User: What surface of Caspase-1-A, from Percomorphaceae, does this antibody Fv cover?

Target: MAATLMENRTRFVDRCSKEVINQLLDDLLLDGIINDGEKESILEENNSRADKARNLIDVVRMKGDVPSMALINHLQQRDPMLHALLLGL

Starting design: VH: EVQLQQSGAELVRAGSSVKMSCKASGYTFTRYYINWVKQRPGQGLEWIGYIRPANGETKYNEKFKGKTTLTVDKSSSTAYMQLRSLTSEDSAVYFCARNLLSIFLLGLGYWGQGTTLTVSS VL: DIQMTQTTSSLSASLGDRVTISCRASQDIFNMFNWYQQKPDGTVSLLIYYTSSLASGVPSRFSGSGSGTDYSLTISNLEQEDIATYFCQQYVWLPTTFGGGTKLEIK

Backbone model:
Amino acid sequence: MAATLMENRTRFVDRCSKEVINQLLDDLLLDGIINDGEKESILEENNSRADKARNLIDVVRMKGDVPSMALINHLQQRDPMLHALLLGL
Amino acid sequence: EVQLQQSGAELVRAGSSVKMSCKASGYTFTRYYINWVKQRPGQGLEWIGYIRPANGETKYNEKFKGKTTLTVDKSSSTAYMQLRSLTSEDSAVYFCARNLLSIFLLGLGYWGQGTTLTVSS
Amino acid sequence: DIQMTQTTSSLSASLGDRVTISCRASQDIFNMFNWYQQKPDGTVSLLIYYTSSLASGVPSRFSGSGSGTDYSLTISNLEQEDIATYFCQQYVWLPTTFGGGTKLEIK
């Protein structure tokens, strides 16, 4: 699943809205996949929506397949259209 | 140890509503999801939906929207499922299940014993 | 919705046998796939997650494999306690869906 996120990184970055980014960060924090420092870094050290999206997907995919599956599952709840796009539909 | 203790069997009339419970113990209730699954006699499993106890957020299988309401009581570590407008098609065993890992939403690692619902005319 | 098909609804085998149970998805599920065991008393437990990872306490005679749309559960050295119904699940597409089950009996 981490490789699937890498293959579709550009689609995620281009399409993920600011609102969905915030929702996903809260989901991942509550899961324990990221900590408060990582969430703050993504939100405060990246000025653009695209840079925030880029950092989010990279942090998650580099943590491995299980965290990557969690992102995919959260994305289906938060943005079903983007979820389908990332899975090559 | 993780345990999900479900409420006892229900015999109810068609047209009425029922609310069954799933009491969790052995873990931090707000760190995991509670899923609900239906099994009709001699048949497979159908996913109803999940609830996130931390914030009460739900996701339903579209088939069960309007039929089902999922809630939690954090103070008692208990999840609830209400079924409304009961028909004979609702007669089944209903399971609650917790995800295996906090990050693994739909991997149903721990199951309750099931609650049998019988709907009579 | 994704159809999960277990074409074999019932399977008989002898103690000590190697048994393979198959499950097919109607489209790619990216290895986001689990196996569950339901004992005759109705008790359900997770057996294998993410295609091939054994859940805690599951004997090593259970193994899972597959990719794309085709997945399988293998039980080596069949034991009496393995009498159960086995369900597959995909969890990449909502609603998450299960196969119809394969009932395993000892002959």

Model: It covers a mostly helical face. With each chain numbered sequentially, not by an antibody scheme, the heavy chain lies over target D27, L30, D31, V66, Q77 and R78. The light chain covers target M1, M69, N73, Q76, H83, L87 and L89. All structures and binding effects here are computed estimates that only experiments could confirm. Each design is built from the best design so far and compared with it.

User: Good or bad for binding: light-chain F30M/M32Y?

Model: Bad, by a large predicted margin. Light-chain F30 rests against target M1 and L87, and light-chain M32 against target M1, M69 and I72. The variant cannot be placed reliably, so its contacts are unknown. A rigid tyrosine may not fit where flexible methionine does, though either substitution could be responsible.

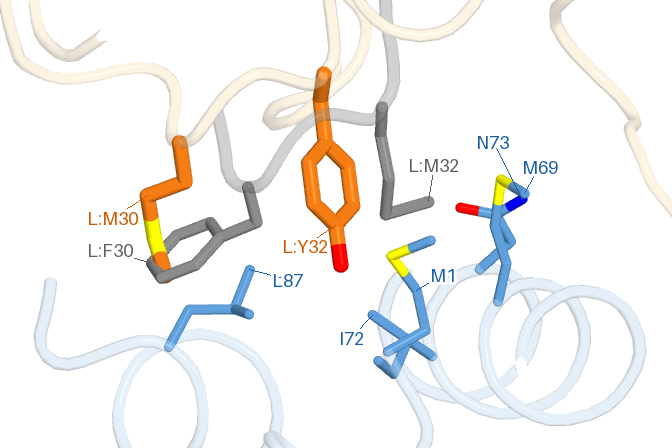
Light-chain F30M/M32Y near target M1, M69, I72 and L87, with old side chains gray, new ones orange and target residues blue. Only one of the repeated predictions is pictured each time, with dashes for its possible hydrogen bonds; the discussion ignores those that don't recur across predictions.

User: Assess whether heavy-chain A54I/L106E damages binding to the target.

Model: It doesn't; predicted binding is stable. Isoleucine at 54 meets target L30 as alanine does, and glutamate at 106 only grazes target N73, like the leucine it replaces. Light-chain M32 loses touch with target I72. With no new partners for the added bulk or charge, the starting design stays.

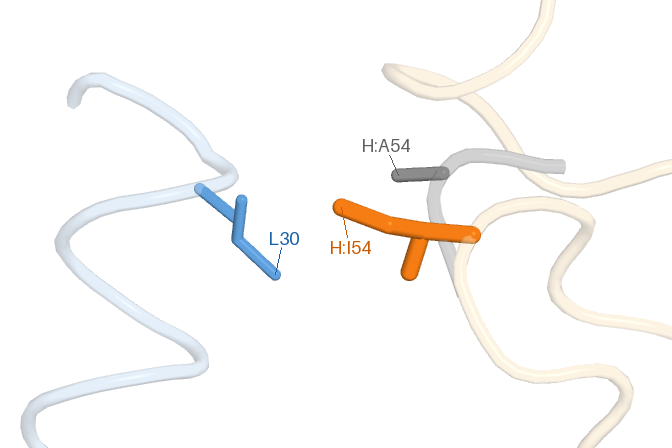
Heavy-chain A54I beside target L30.

User: Would heavy-chain E57V with light-chain Y50D make the binder better?

Model: Probably not; it looks far worse, and no dependable binding mode emerges. Heavy-chain E57 forms a salt bridge with target R78 and a hydrogen bond with target Q77, which valine cannot do. Light-chain Y50 hydrogen-bonds to the target M1 backbone and lies against target D65 and M69. Aspartate there could repel D65, so both substitutions are suspect.

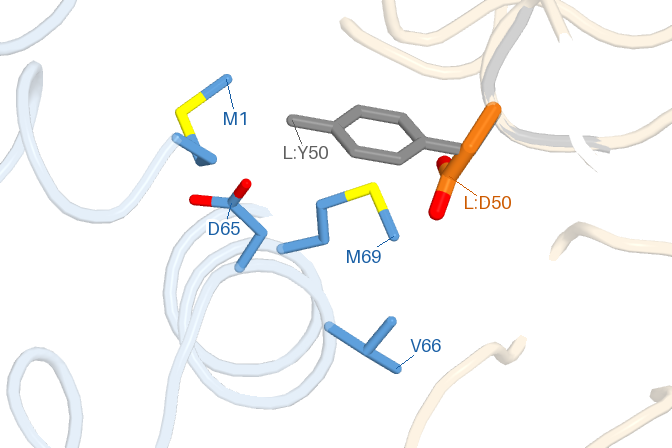
Light-chain Y50D, laid onto the earlier design's pose, near target M1, D65 and M69.

User: Good or bad for binding: heavy-chain I103L with light-chain L94V?

Model: Neither, by prediction. Leucine at 103 keeps isoleucine's contacts with target I33 and V66 but drops D31 and P67. Valine at 94 still sits against target Q76, though its backbone hydrogen bond to that residue disappears. These conservative swaps seem tolerated together, and neither is kept.

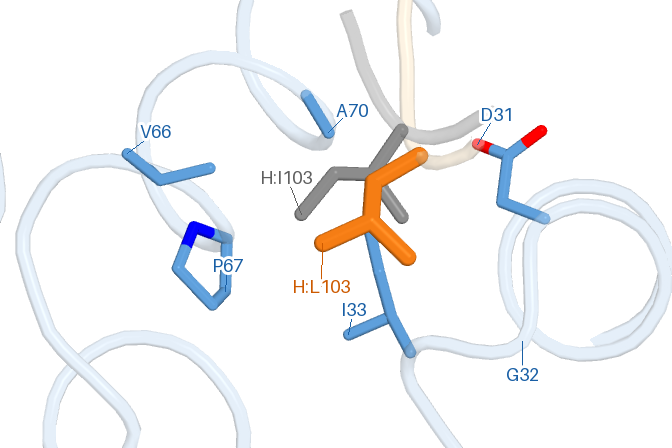
Heavy-chain I103L among target D31, I33, V66 and P67.

User: Assess whether heavy-chain I103P/F104A damages binding to the target.

Model: It doesn't; predicted binding improves, and this becomes the best design so far. Proline at 103 gives up isoleucine's hold on target I33, V66 and P67 and merely brushes D31. Position 104 moves from target M69 to N73 and H74, which heavy-chain L105 vacates, while light-chain M32 leaves target I72. These contacts don't explain the gain. Proline restricts the backbone, so the pair may favor a loop shape that fits better.

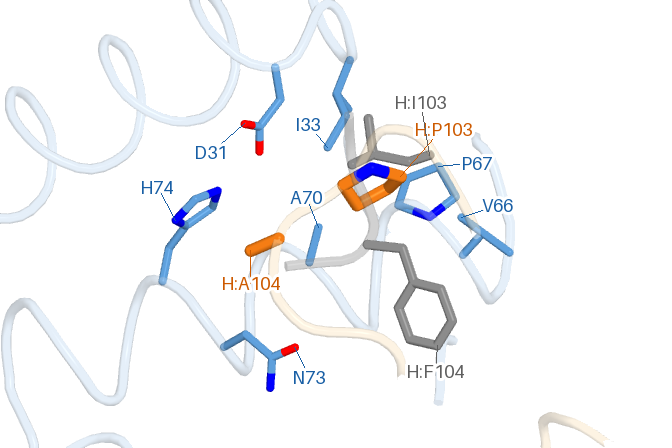
Heavy-chain I103P/F104A near target D31, I33, V66, N73 and H74.

User: Would heavy-chain L105M with light-chain F30H make the binder better?

Model: Probably, yes, and both carry forward. Histidine at 30 preserves the ring's contacts with target M1 and L87 and adds a hydrogen bond to the L87 backbone, which phenylalanine's side chain cannot offer. Methionine at 105 only skims target N73, as leucine does. Nearby, heavy-chain S102 settles against target D31, and heavy-chain P103 against target M69 and N73. The new bond plausibly helps, but the substitutions share the credit.

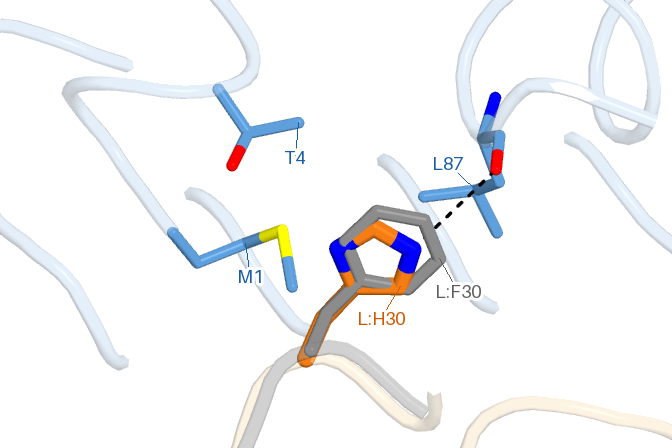
Light-chain F30H beside target M1, T4 and L87.

User: Good or bad for binding: heavy-chain S102T with light-chain H30L?

Model: Bad, in the predictions. Leucine at 30 still touches target M1 and L87 but loses the hydrogen bond. Threonine at 102 trades serine's hydrogen bond with target D31 for contacts with I33 and V66, and heavy-chain P103 shifts from target M69, A70 and N73 to D31. The new nonpolar contacts apparently don't repay these losses.

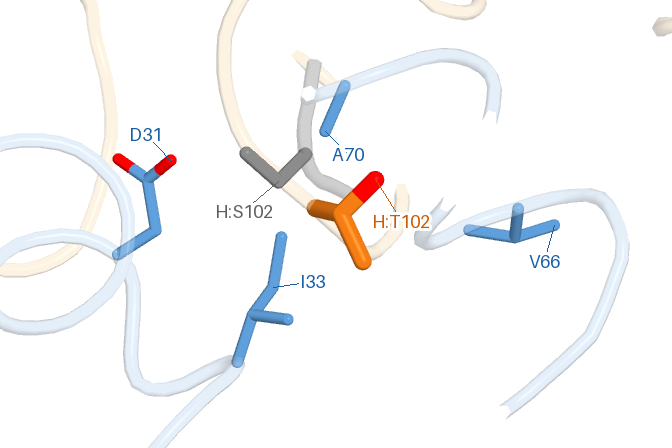
Heavy-chain S102T near target D31, I33 and V66.

User: Assess whether heavy-chain E57F/S102G damages binding to the target.

Model: It does; predicted binding suffers badly, and the complex has no trustworthy arrangement. Phenylalanine cannot reproduce glutamate's bonds to target Q77 and R78, and glycine lacks serine's hydroxyl for target D31. Both replacements of heavy-chain E57 accompany large losses, suggesting that the acid matters, although neither comes alone.

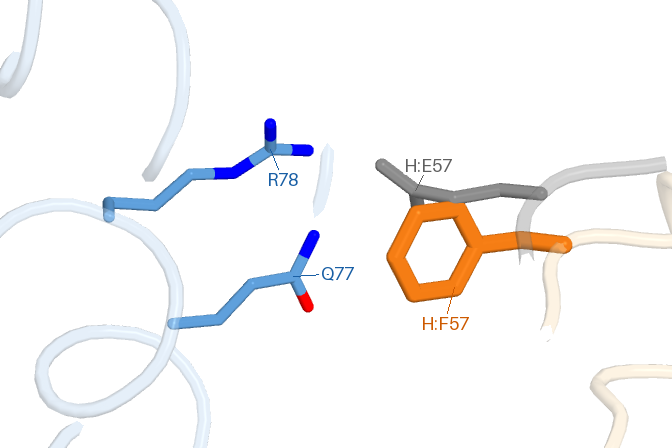
Heavy-chain E57F beside target Q77 and R78.

User: Would heavy-chain R52G with light-chain Y91F make the binder better?

Model: Probably not; it looks much worse, and the binder shifts on the target. Heavy-chain R52 forms salt bridges with target D27 and D31, hydrogen-bonds to the D27 backbone and leans on target L30. Glycine makes no lasting contact. Phenylalanine at 91 still meets target M69 and N73, but without the backbone hydrogen bond to N73. Leaving the acidic patch without its positive partner is the likelier cause.

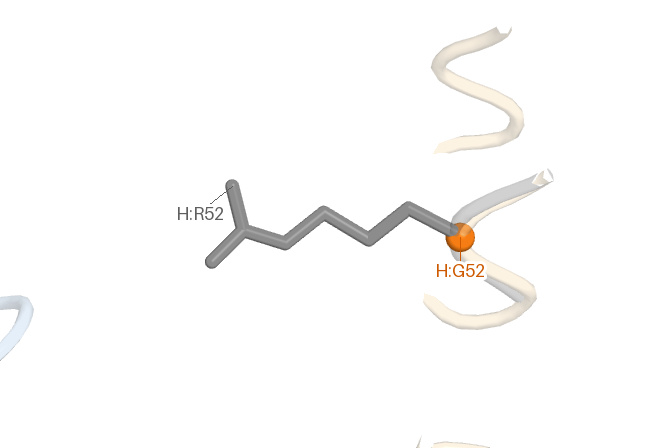
Heavy-chain R52G, with the old binder laid onto the new pose and no target residue close enough to be drawn.

User: Good or bad for binding: heavy-chain Y33F with light-chain Y91P?

Model: Very bad, as modelled. Proline at 91 loses tyrosine's contact with target M69 and its backbone hydrogen bond to N73. Position 33, which grazes target D31 and H74, now grazes only H74. Hydrogen bonds also vanish between heavy-chain E57 and target Q77, and between heavy-chain S102 and target D31, so the disturbance seems to spread across the interface.

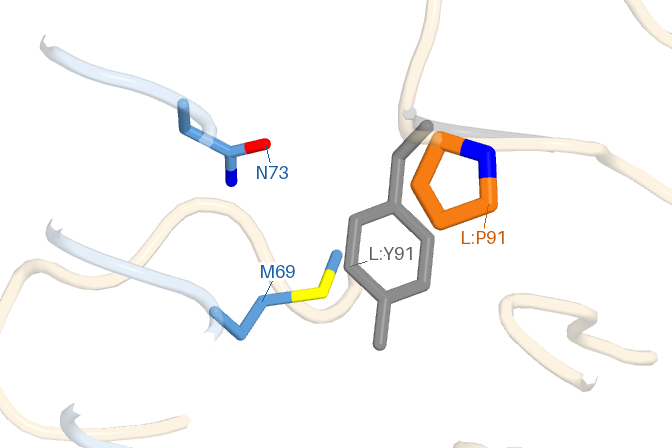
Light-chain Y91P near target M69 and N73.

User: Assess whether light-chain V92L/L94V damages binding to the target.

Model: It doesn't; binding is predicted to improve, making this the best design so far. Leucine at 92 keeps the backbone hydrogen bonds to target Q76 and H83, and its longer side chain reaches target L87. Valine at 94 retains leucine's contact and backbone hydrogen bond with Q76. Since L94V brings no net gain in its earlier pairing, the nonpolar contact at 92 may be what helps.

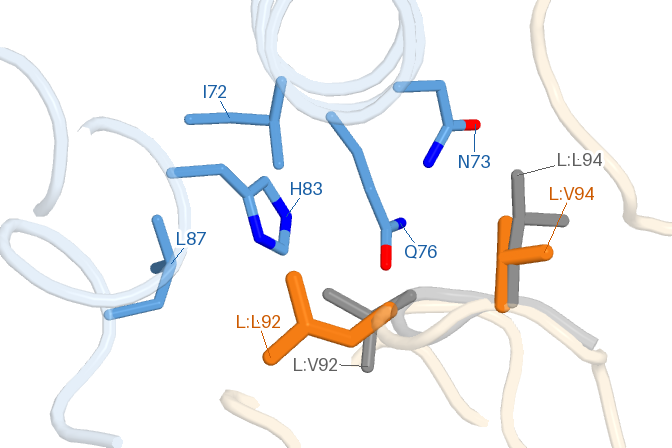
Light-chain V92L/L94V near target Q76, H83 and L87.

User: Would heavy-chain A104L with light-chain W93F make the binder better?

Model: Probably not; it looks far worse. Leucine at 104 reaches target V66, M69 and A70, whereas alanine just brushes H74. Light-chain W93 spans target H83, A84, L87 and L89, and the smaller phenylalanine misses A84. Light-chain H30 also loses its hydrogen bond to target L87, and light-chain L92 its bond to target Q76. The extra heavy-chain contacts may come at the cost of the light chain's fit.

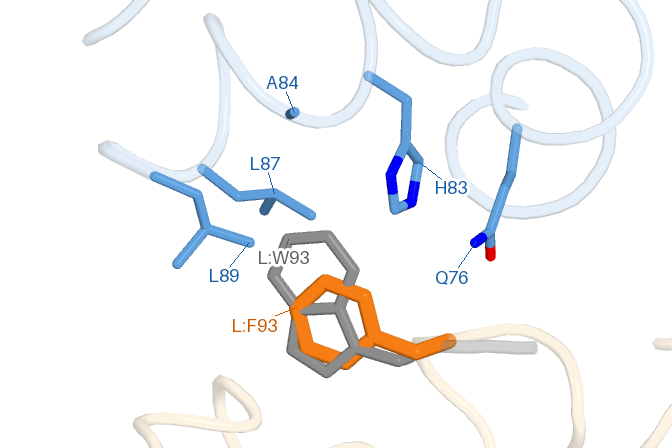
Light-chain W93F against target H83, A84, L87 and L89.

User: Good or bad for binding: heavy-chain L106F with light-chain W93F?

Model: Bad, with a large predicted drop. Phenylalanine at 106 presses on target N73, which leucine hardly reaches. Phenylalanine at 93 keeps target H83 and L89 but loses A84 and L87, and neighboring light-chain L92 loses its backbone bonds to target Q76 and H83. Tryptophan's broad ring may help seat this whole loop.

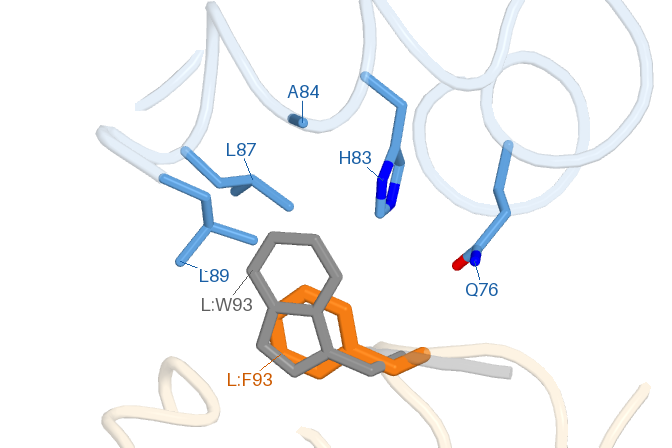
Light-chain W93F near target Q76, H83, A84 and L87.

User: Assess whether heavy-chain Y33N with light-chain Y50L damages binding to the target.

Model: It does; predicted binding falls steeply, with no credible placement of the binder. Leucine at 50 lacks tyrosine's hydroxyl for the target M1 backbone and its flat ring for D65 and M69. Heavy-chain Y33 has only glancing contact with target D31 and H74, but might support the surrounding loops. Either loss could matter.

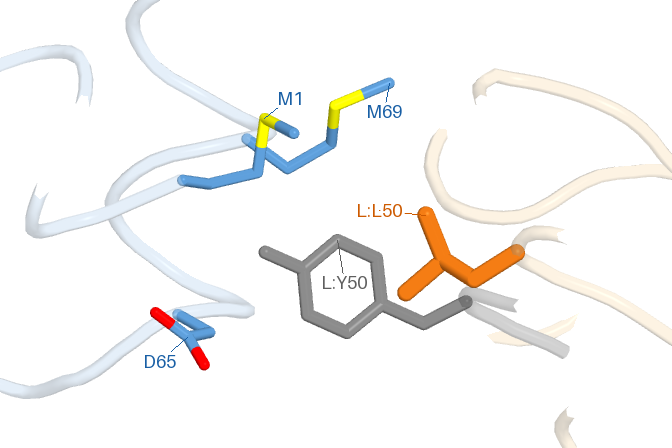
Light-chain Y50L beside target M1, D65 and M69.

User: Would light-chain W93F/V94L make the binder better?

Model: Probably not; it looks worse. Phenylalanine again misses target A84 and L87, while leucine at 94 keeps valine's interactions with target Q76. Hydrogen bonds drop out between light-chain L92 and target Q76, and between heavy-chain Y50 and target Q77. W93F fares poorly with each of these partners, which points to a preference for the larger ring.

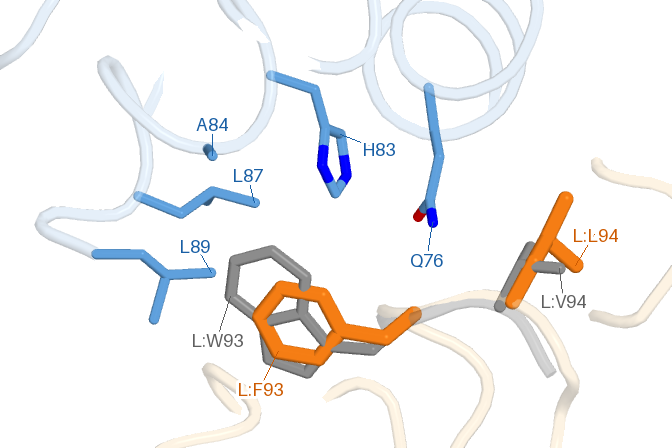
Light-chain W93F/V94L near target Q76, H83, A84 and L87.

User: Good or bad for binding: heavy-chain G107V with light-chain V94L?

Model: Bad, by prediction. Neither glycine nor valine at 107 has a steady target contact, though heavy-chain P103 gains target I33 and V66, and heavy-chain M105 gains target H74. Leucine at 94 holds target Q76 as valine does, yet light-chain L92 again loses its bond to Q76. Leucines at both 92 and 94 may fit less well together.

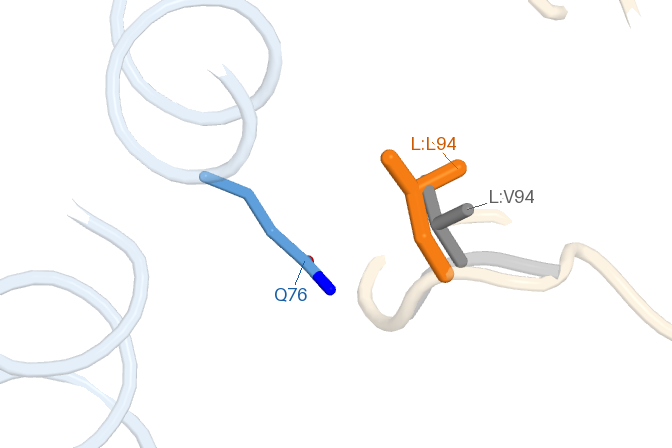
Light-chain V94L beside target Q76.

User: Assess whether heavy-chain L106F with light-chain V94L damages binding to the target.

Model: It does; modelled binding suffers. Phenylalanine at 106 again makes fuller contact with target N73. Leucine at 94 still touches target Q76, but the backbone hydrogen bonds to Q76 from light-chain 92 and 94 both disappear. That fits a preference for valine beside light-chain L92, although V94L never appears alone.

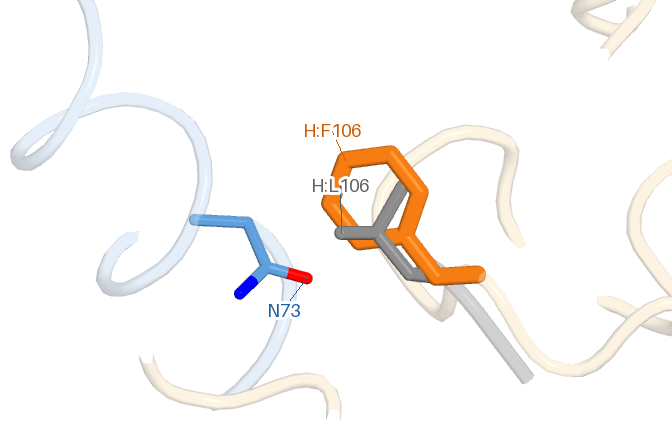
Heavy-chain L106F beside target N73.

User: Would heavy-chain Y33N with light-chain M32Y make the binder better?

Model: Probably not; it looks far worse, and the binding mode is too uncertain to give contacts. Tyrosine replaces the flexible methionine lying against target M1 and M69, and asparagine removes the ring near target D31 and H74. Each also appears in an earlier large predicted loss, so the blame cannot be divided.

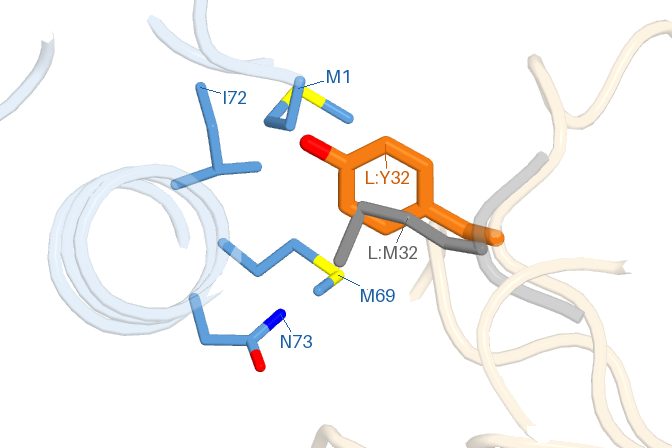
Light-chain M32Y, laid onto the earlier design's pose, near target M1, M69, I72 and N73.

User: Which design is best overall, and what does this target want from a binder?

Model: The best combines heavy-chain I103P/F104A/L105M with light-chain F30H/V92L/L94V. It is predicted to bind far better than the starting design, with a confidently modelled interface.

Final design: VH: EVQLQQSGAELVRAGSSVKMSCKASGYTFTRYYINWVKQRPGQGLEWIGYIRPANGETKYNEKFKGKTTLTVDKSSSTAYMQLRSLTSEDSAVYFCARNLLSPAMLGLGYWGQGTTLTVSS VL: DIQMTQTTSSLSASLGDRVTISCRASQDIHNMFNWYQQKPDGTVSLLIYYTSSLASGVPSRFSGSGSGTDYSLTISNLEQEDIATYFCQQYLWVPTTFGGGTKLEIK

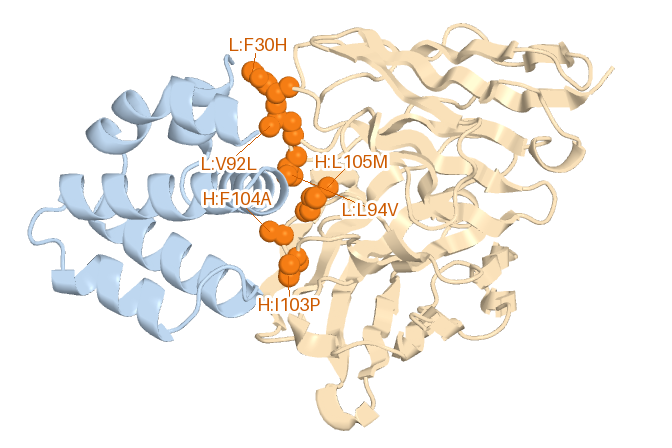
The whole final complex, with the target pale blue, the binder pale orange and side chains that differ from the start as orange spheres.

Because the substitutions come in pairs, single-position preferences are inferences. On the charged side, the predictions favor complementary partners: heavy-chain R52 for target D27 and D31, and heavy-chain E57 for target R78 and, alongside heavy-chain Y50, Q77. They also favor compact proline and alanine at heavy-chain 103 and 104, apparently for loop shape, since neither makes a firm contact in the final model.

Around target M1 and M69, they favor flexible light-chain M32 and aromatic light-chain Y50 and Y91. The stretch from target H83 to L89 suits a hydrogen-bonding ring at light-chain 30, leucine at 92 and a broad tryptophan at 93. Valine at light-chain 94 seems to help preserve that loop's backbone bonds to target Q76.

The predictions argue against removing the charges at heavy-chain 52 and 57, replacing the tyrosines at heavy-chain 33 or light-chain 50 and 91, shrinking light-chain W93, or putting tyrosine at light-chain 32. They also disfavor bulk in the heavy chain's third loop that gains contacts while hydrogen bonds elsewhere are lost.